Changing Interface Residues in a Minibinder against a FAS1-like Dehydratase Domain Protein

The target is a FAS1-like dehydratase domain-containing protein from Nocardiaceae. The binder is a minibinder of 90 residues, altered one position at a time. The structures discussed here are models, and whether each change helped or hurt binding was likewise computed, never checked by experiment.

Target sequence: MSDPVAVTVGAEAVSISAIRRFVEAHEMTDPRYSDPVNPIAPWAMLSSFSMPAYWTPGDATLPDDVLPPLPWDACGIPAAQSMTNRMEFDYFEPLRPGDVVTTEYRVTGVTPKRTSVGDGSFVDFELTFLRQDGVVVAIERCSVYRYFPFEDPR

Starting design: GVDVPPDPNIRVVPPEDVDENDPNVAVIIRFEDEDGNQLVVVIDDDGGDEVKTARQIHHLLANSSARKVRIDFKGPFDTYLIRYPLTFHF

In its modelled pose, the starting design met the target through three neighbouring elements. Its strand 4 ran beside a target strand, and binder residues Arg67, Val69, Ile71 and Phe73 shared backbone hydrogen bonds with the target's Tyr91, Phe89, Met87 and Asn85. To one side, helix 1 of the binder approached the target's His26, with binder His59 hydrogen-bonded to it. To the other, helix 2 and the loops around it lay over a largely nonpolar patch that included the target's Leu67, Pro68, Leu70 and Trp72. Each variant below was compared with the parent, meaning the best design up to that point.

1. The first variant carried I71R, in the middle of the binder's strand 4. Ile71 paired with the target's Met87 through the backbone and rested its side chain against the same residue. Predicted affinity was essentially unchanged, and the parent was kept. Arg71 preserved both the pairing and the contact with Met87, while a salt bridge between the binder's Arg70 and the target's Glu88 disappeared. Arginine is charged only at its tip, so its nonpolar stem could probably still cover Met87.

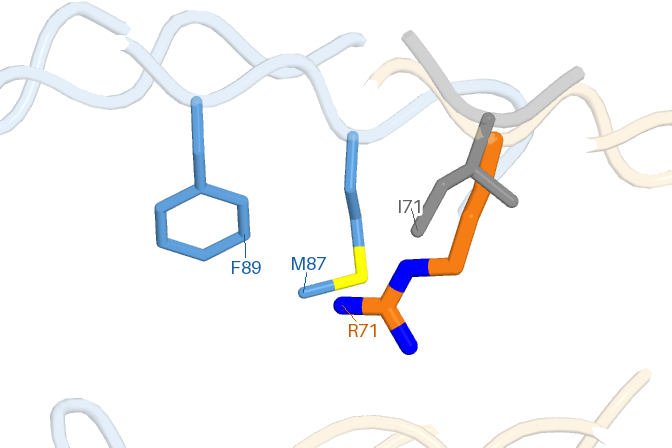
Close-up of I71R, with the old side chain in gray, the new one in orange and the target's Met87 and Phe89 in blue. Only one of the repeated predictions is pictured each time, with dashes for its possible hydrogen bonds; some don't hold up in repeat predictions, and the text doesn't count them.

2. The next variant made the change N63H in helix 1. In the parent, Asn63 lay at the margin of the interface, only grazing the target's His26 and Met28. The modelled interface improved, so His63 was carried forward into a new parent. His63 hydrogen-bonded to the target's His26 and packed against it, taking over from the binder's His59, which lost both of those contacts. A likely reason is that histidine offers an aromatic ring as well as polar atoms, and so met His26 more fully than asparagine did.

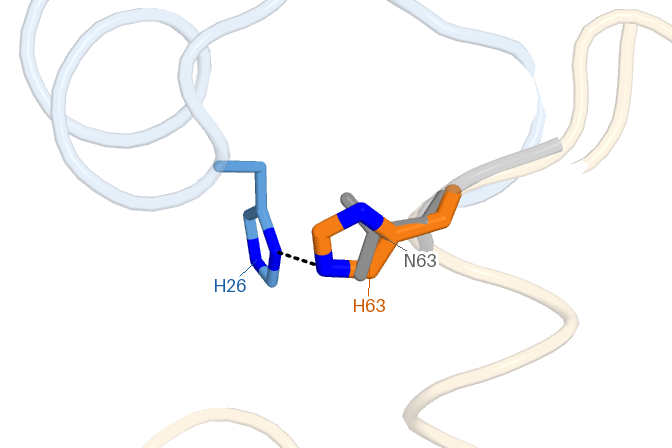
Close-up of N63H, with the old binder laid onto the new pose and the target's His26 shown.

3. R83L altered helix 2. Arg83 packed on the target's Trp72 and formed a salt bridge with the target's Glu140. The modelled interaction was neither stronger nor weaker to any meaningful degree, and the parent stayed as it was. Leu83 gave up the salt bridge but still covered Trp72 and also reached the target's Leu70. The nonpolar contact may have made up for the lost charge pair.

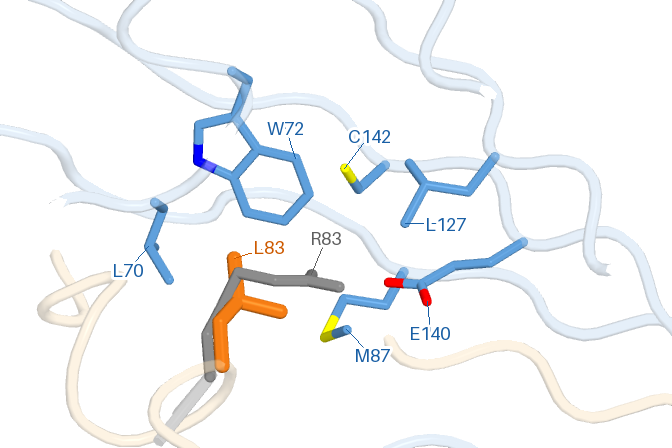
Close-up of R83L near the target's Leu70, Trp72 and Glu140.

4. Y84F removed a single hydroxyl group from a loop residue after helix 2. Tyr84 packed on the target's Met51, Leu67, Pro68 and Leu70, and its side chain hydrogen-bonded to the backbone of Pro68. Predicted affinity held level, and the parent was retained. Phe84 lost the hydrogen bond and the contact with Leu67 but remained packed on Met51, Pro68 and Leu70. This suggests that the ring mattered more here than the hydroxyl.

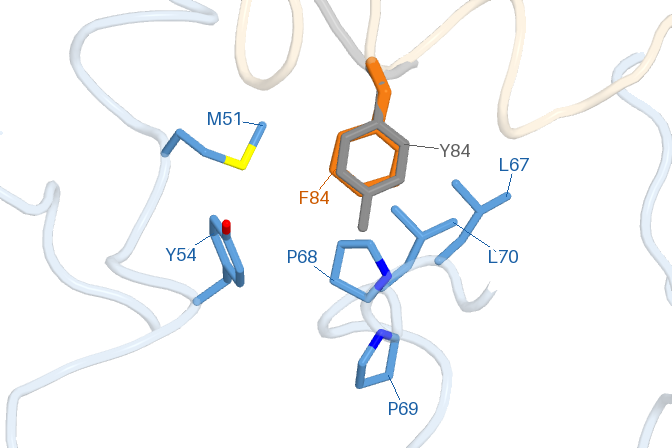
Close-up of Y84F beside the target's Met51, Leu67, Pro68 and Leu70.

5. Y84N exchanged the same tyrosine, with the same nonpolar surroundings, for a short polar residue. The modelled interface deteriorated, and the change was dropped. Asn84 made only marginal contact with the target's Ser48, and everything Tyr84 had touched was lost. Asparagine is probably too small and too polar to replace an aromatic ring on this patch. Contacts around the target's His26 also shifted, with the binder's His59 engaging it again.

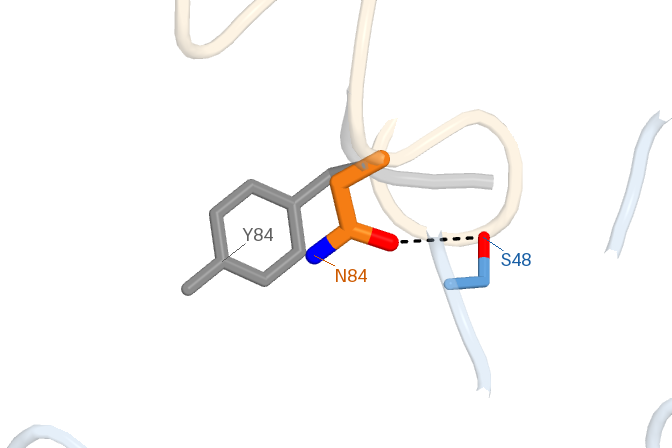
Close-up of Y84N, with the old binder laid onto the new pose and the target's Ser48 shown.

6. V69R returned to strand 4. Val69 paired with the backbone of the target's Phe89 and packed its small side chain on that residue. Predicted affinity decreased sharply, and the parent was kept. The backbone pairing survived, but Arg69 packed on the target's Trp43 and Tyr91 instead of Phe89. The likely difficulty was fitting a long, charged side chain where a compact nonpolar one had been, and the new aromatic contacts did not compensate.

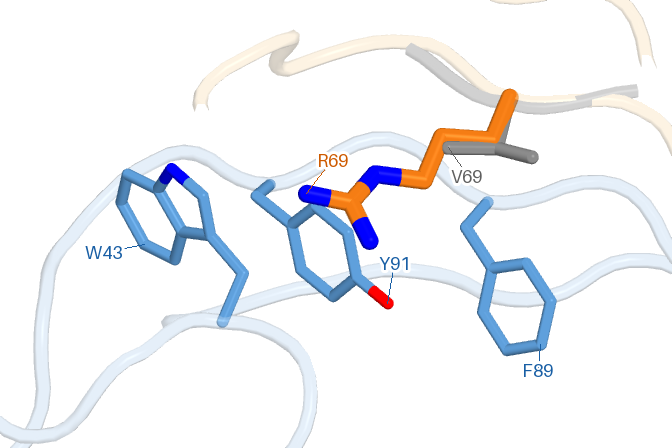
Close-up of V69R with the target's Trp43, Phe89 and Tyr91.

7. F77L concerned the loop between strand 4 and helix 2. Phe77 shared a backbone hydrogen bond with the target's Thr84, and its side chain had no notable contact with the target. The modelled interaction came out level with the parent, which was not replaced. Leu77 kept no steady contact at all, and the binder's His59 again engaged the target's His26 while His63 lost its packing there. The contacts do not explain why losing the backbone bond cost nothing.

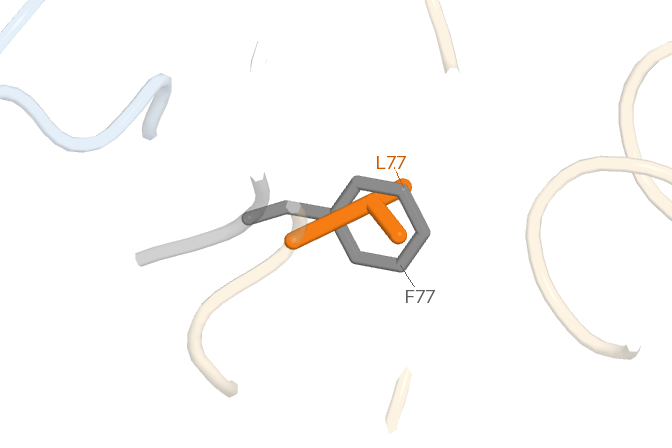
Close-up of F77L, with the old binder laid onto the new pose and no target residue close enough to be drawn.

8. F73L was made near the end of strand 4. Phe73 packed across the target's Thr84, Asn85, Arg86 and Met87 and paired with Asn85 through the backbone. The modelled interface became weaker, and Phe73 was retained. Leu73 kept the pairing and its contacts with Thr84 and Asn85 but no longer packed on Arg86 or Met87. Leucine is nonpolar too, so the shortfall was probably one of size.

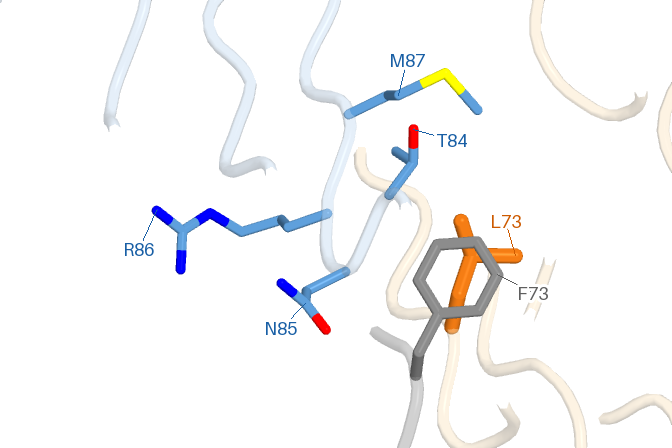
Close-up of F73L with the target's Thr84, Asn85, Arg86 and Met87.

9. F77Y added a hydroxyl group to the loop residue whose only contact was the backbone hydrogen bond with the target's Thr84. No real change in predicted affinity followed, and the parent stood. Tyr77 kept that bond and its side chain gained no contact, although the binder's Ile82 lost its packing on the target's Met87. With the side chain still not touching the target, the extra hydroxyl probably had little to act on.

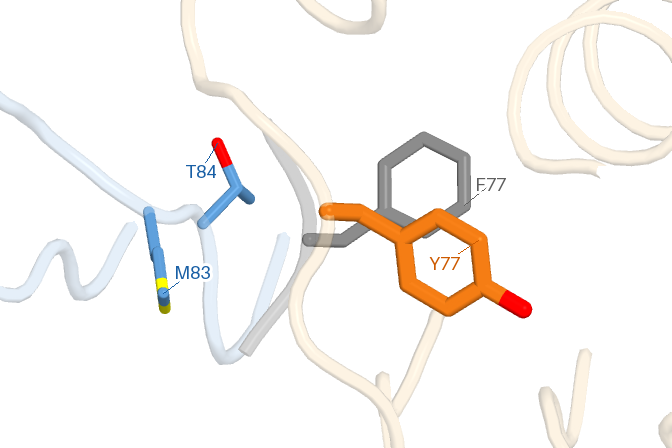
Close-up of F77Y near the target's Met83 and Thr84.

10. F73I put a branched nonpolar residue in place of Phe73, which spanned the target's Thr84 to Met87. The modelled interaction weakened, and the parent was kept. Ile73 still paired with the backbone of Asn85 and packed on Thr84 and Asn85, but its contacts with Arg86 and Met87 were gone. As with leucine, a smaller side chain probably could not cover the same stretch.

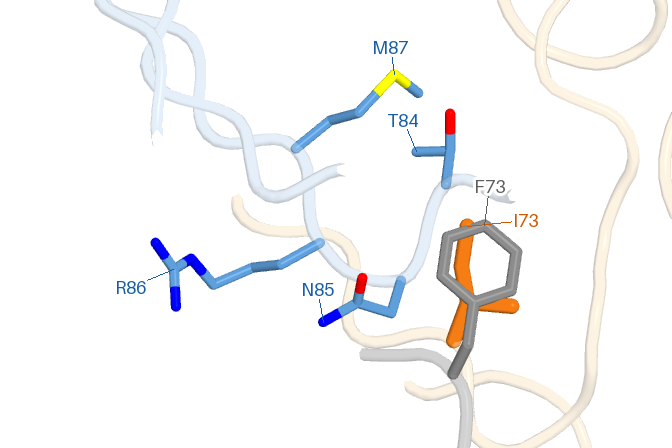
Close-up of F73I with the target's Thr84, Asn85, Arg86 and Met87.

11. F73P replaced the same phenylalanine, with its broad packing and its backbone bond to the target's Asn85, by proline. Predicted affinity fell, and the variant was set aside. Pro73 packed only on Asn85, and the backbone hydrogen bond was missing. Proline has no backbone N-H to offer and is smaller than phenylalanine, so both the pairing and the packing probably suffered.

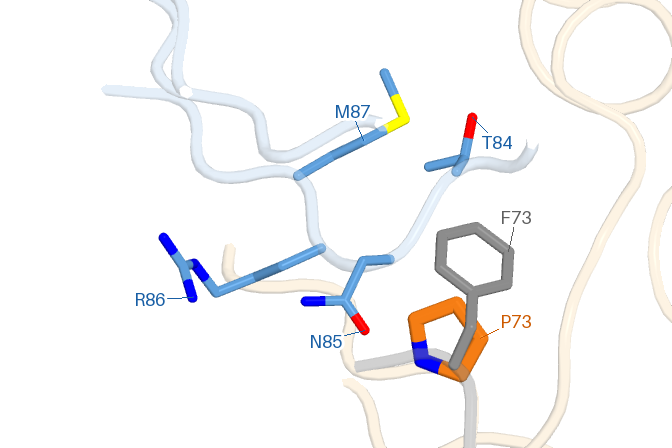
Close-up of F73P with the target's Thr84, Asn85, Arg86 and Met87.

12. F73H kept an aromatic ring at the position but made it smaller and polar. Phe73 had relied on packing along the target's Thr84 to Met87, together with the pairing to Asn85. The modelled interface was poorer than the parent's, and Phe73 remained. His73 kept the pairing, and its side chain gained hydrogen bonds to the backbone of Thr84 and Asn85, yet packing on Arg86 and Met87 was lost. The new polar contacts apparently did not repay the lost nonpolar surface.

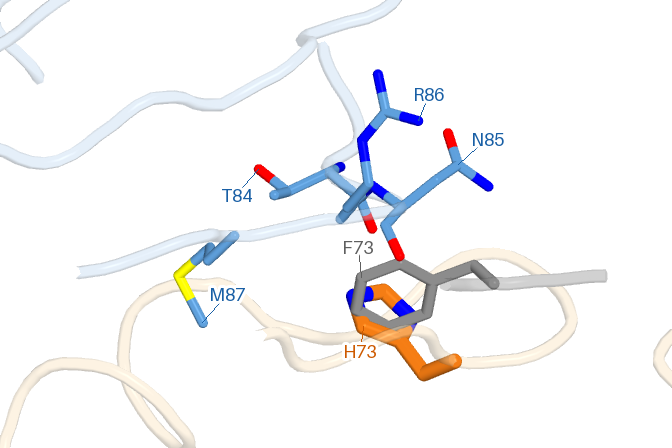
Close-up of F73H with the target's Thr84, Asn85, Arg86 and Met87.

13. F73Q introduced an uncharged polar chain where Phe73 had packed on those same four target residues. The modelled interaction lost strength, and the parent was unchanged. Gln73 held the backbone pairing with Asn85 but packed on that residue alone. A polar amide is probably a poor substitute for a large nonpolar ring here.

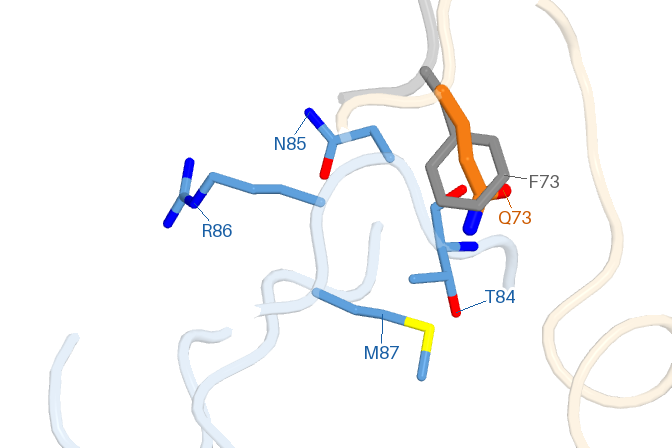
Close-up of F73Q with the target's Thr84, Asn85, Arg86 and Met87.

14. S65T added a methyl group in the loop before strand 4. Ser65 reached the target's Trp43 with a hydrogen bond from its backbone. Predicted affinity stayed about where it was, and the parent was kept. Thr65 made the same bond, although the binder's Tyr84 lost its hydrogen bond to the backbone of the target's Pro68. Because the contact came from the backbone, the small change in side chain probably mattered little.

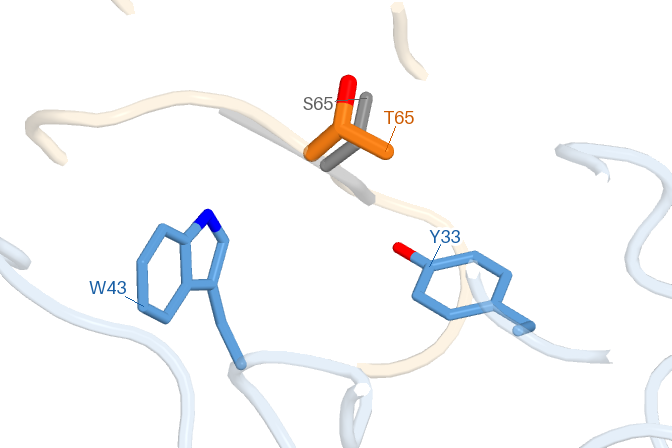
Close-up of S65T with the target's Tyr33 and Trp43.

15. F73R placed a positive charge where Phe73 had packed on the target's Thr84, Asn85, Arg86 and Met87. The modelled interface deteriorated badly, and the change was rejected. Arg73 kept only the backbone pairing with Asn85, and the binder's Thr79 lost its hydrogen bonds to the target's Ser82. A long charged chain was probably unable to replace the packing of a nonpolar ring.

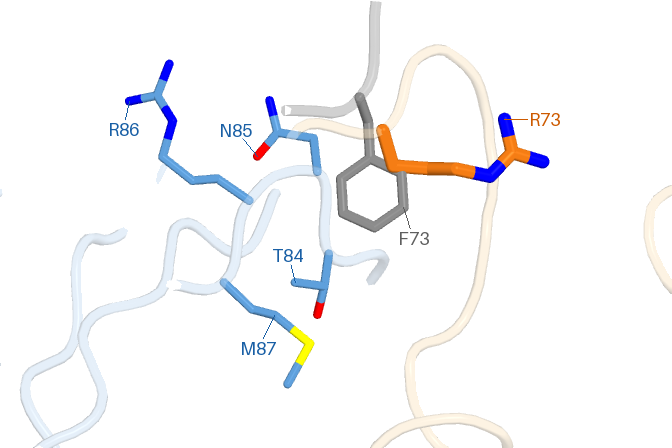
Close-up of F73R with the target's Thr84, Asn85, Arg86 and Met87.

16. R83E reversed the charge in helix 2, where Arg83 packed on the target's Trp72 and formed a salt bridge with Glu140. The modelled interaction was practically the same, and Arg83 stayed in the parent. Glu83 lay near Glu140, a pairing of like charges that should be unfavourable, yet it still packed on Trp72 and also touched the target's Met87. That retained packing may have offset the cost.

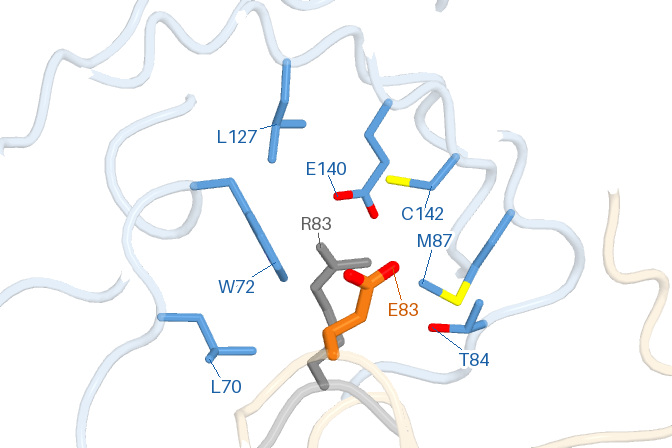
Close-up of R83E with the target's Trp72, Met87 and Glu140.

17. F77M substituted a flexible nonpolar chain for Phe77, which met the target only through its backbone bond with Thr84. Predicted affinity increased, and Met77 joined His63 in the parent. Met77 kept the backbone bond and made no new contact, while the binder's Ile82 lost its packing on Thr84. The contacts therefore do not explain the gain.

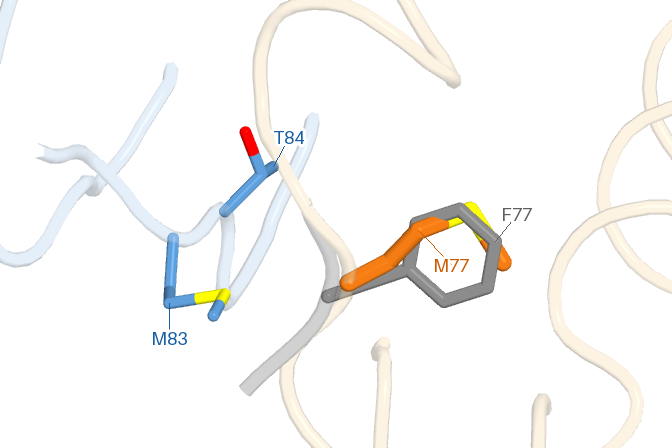
Close-up of F77M near the target's Met83 and Thr84.

The best design overall was this variant, which differs from the starting design by N63H and F77M and has a better predicted affinity.

Final design: GVDVPPDPNIRVVPPEDVDENDPNVAVIIRFEDEDGNQLVVVIDDDGGDEVKTARQIHHLLAHSSARKVRIDFKGPMDTYLIRYPLTFHF

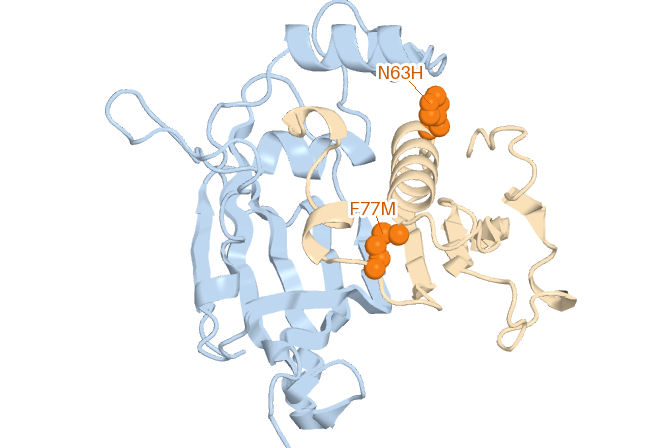
The whole final complex, with the target in pale blue, the binder in pale orange and the side chains that differ from the start as orange spheres.

What this target wants from a binder, as far as the predictions go, is first a strand laid along its own residues Asn85 to Tyr91. Within that strand, position 73 of the binder is the most demanding position examined. Phenylalanine was favoured over leucine, isoleucine, proline, histidine, glutamine and arginine, and every replacement lost packing on the target's Arg86 and Met87. A large, nonpolar aromatic side chain is the safest choice there. Position 69 favoured compact, nonpolar valine over arginine, though no other residue was tried. Position 71 was more forgiving and accepted arginine.

Beside the strand, position 84 should carry an aromatic ring against the target's nonpolar patch. Tyrosine and phenylalanine were predicted to be equivalent, whereas asparagine was worse. Position 83 appears flexible, since arginine, leucine and glutamate all packed on the target's Trp72 and ranked alike. At position 63, histidine was favoured over asparagine, probably through its fuller contact with the target's His26. Position 65 accepted serine or threonine, with its backbone bond to the target's Trp43 intact.

Position 77 calls for more caution. Methionine was favoured over phenylalanine, while leucine and tyrosine brought no gain, and the modelled contacts give no reason. The predictions therefore advise against arginine at positions 69 and 73, small or polar residues at 73, and asparagine at 84. Binder residues Arg67, Thr79 and Tyr80 also make contacts in the final model, but they were never varied, so their importance remains untested.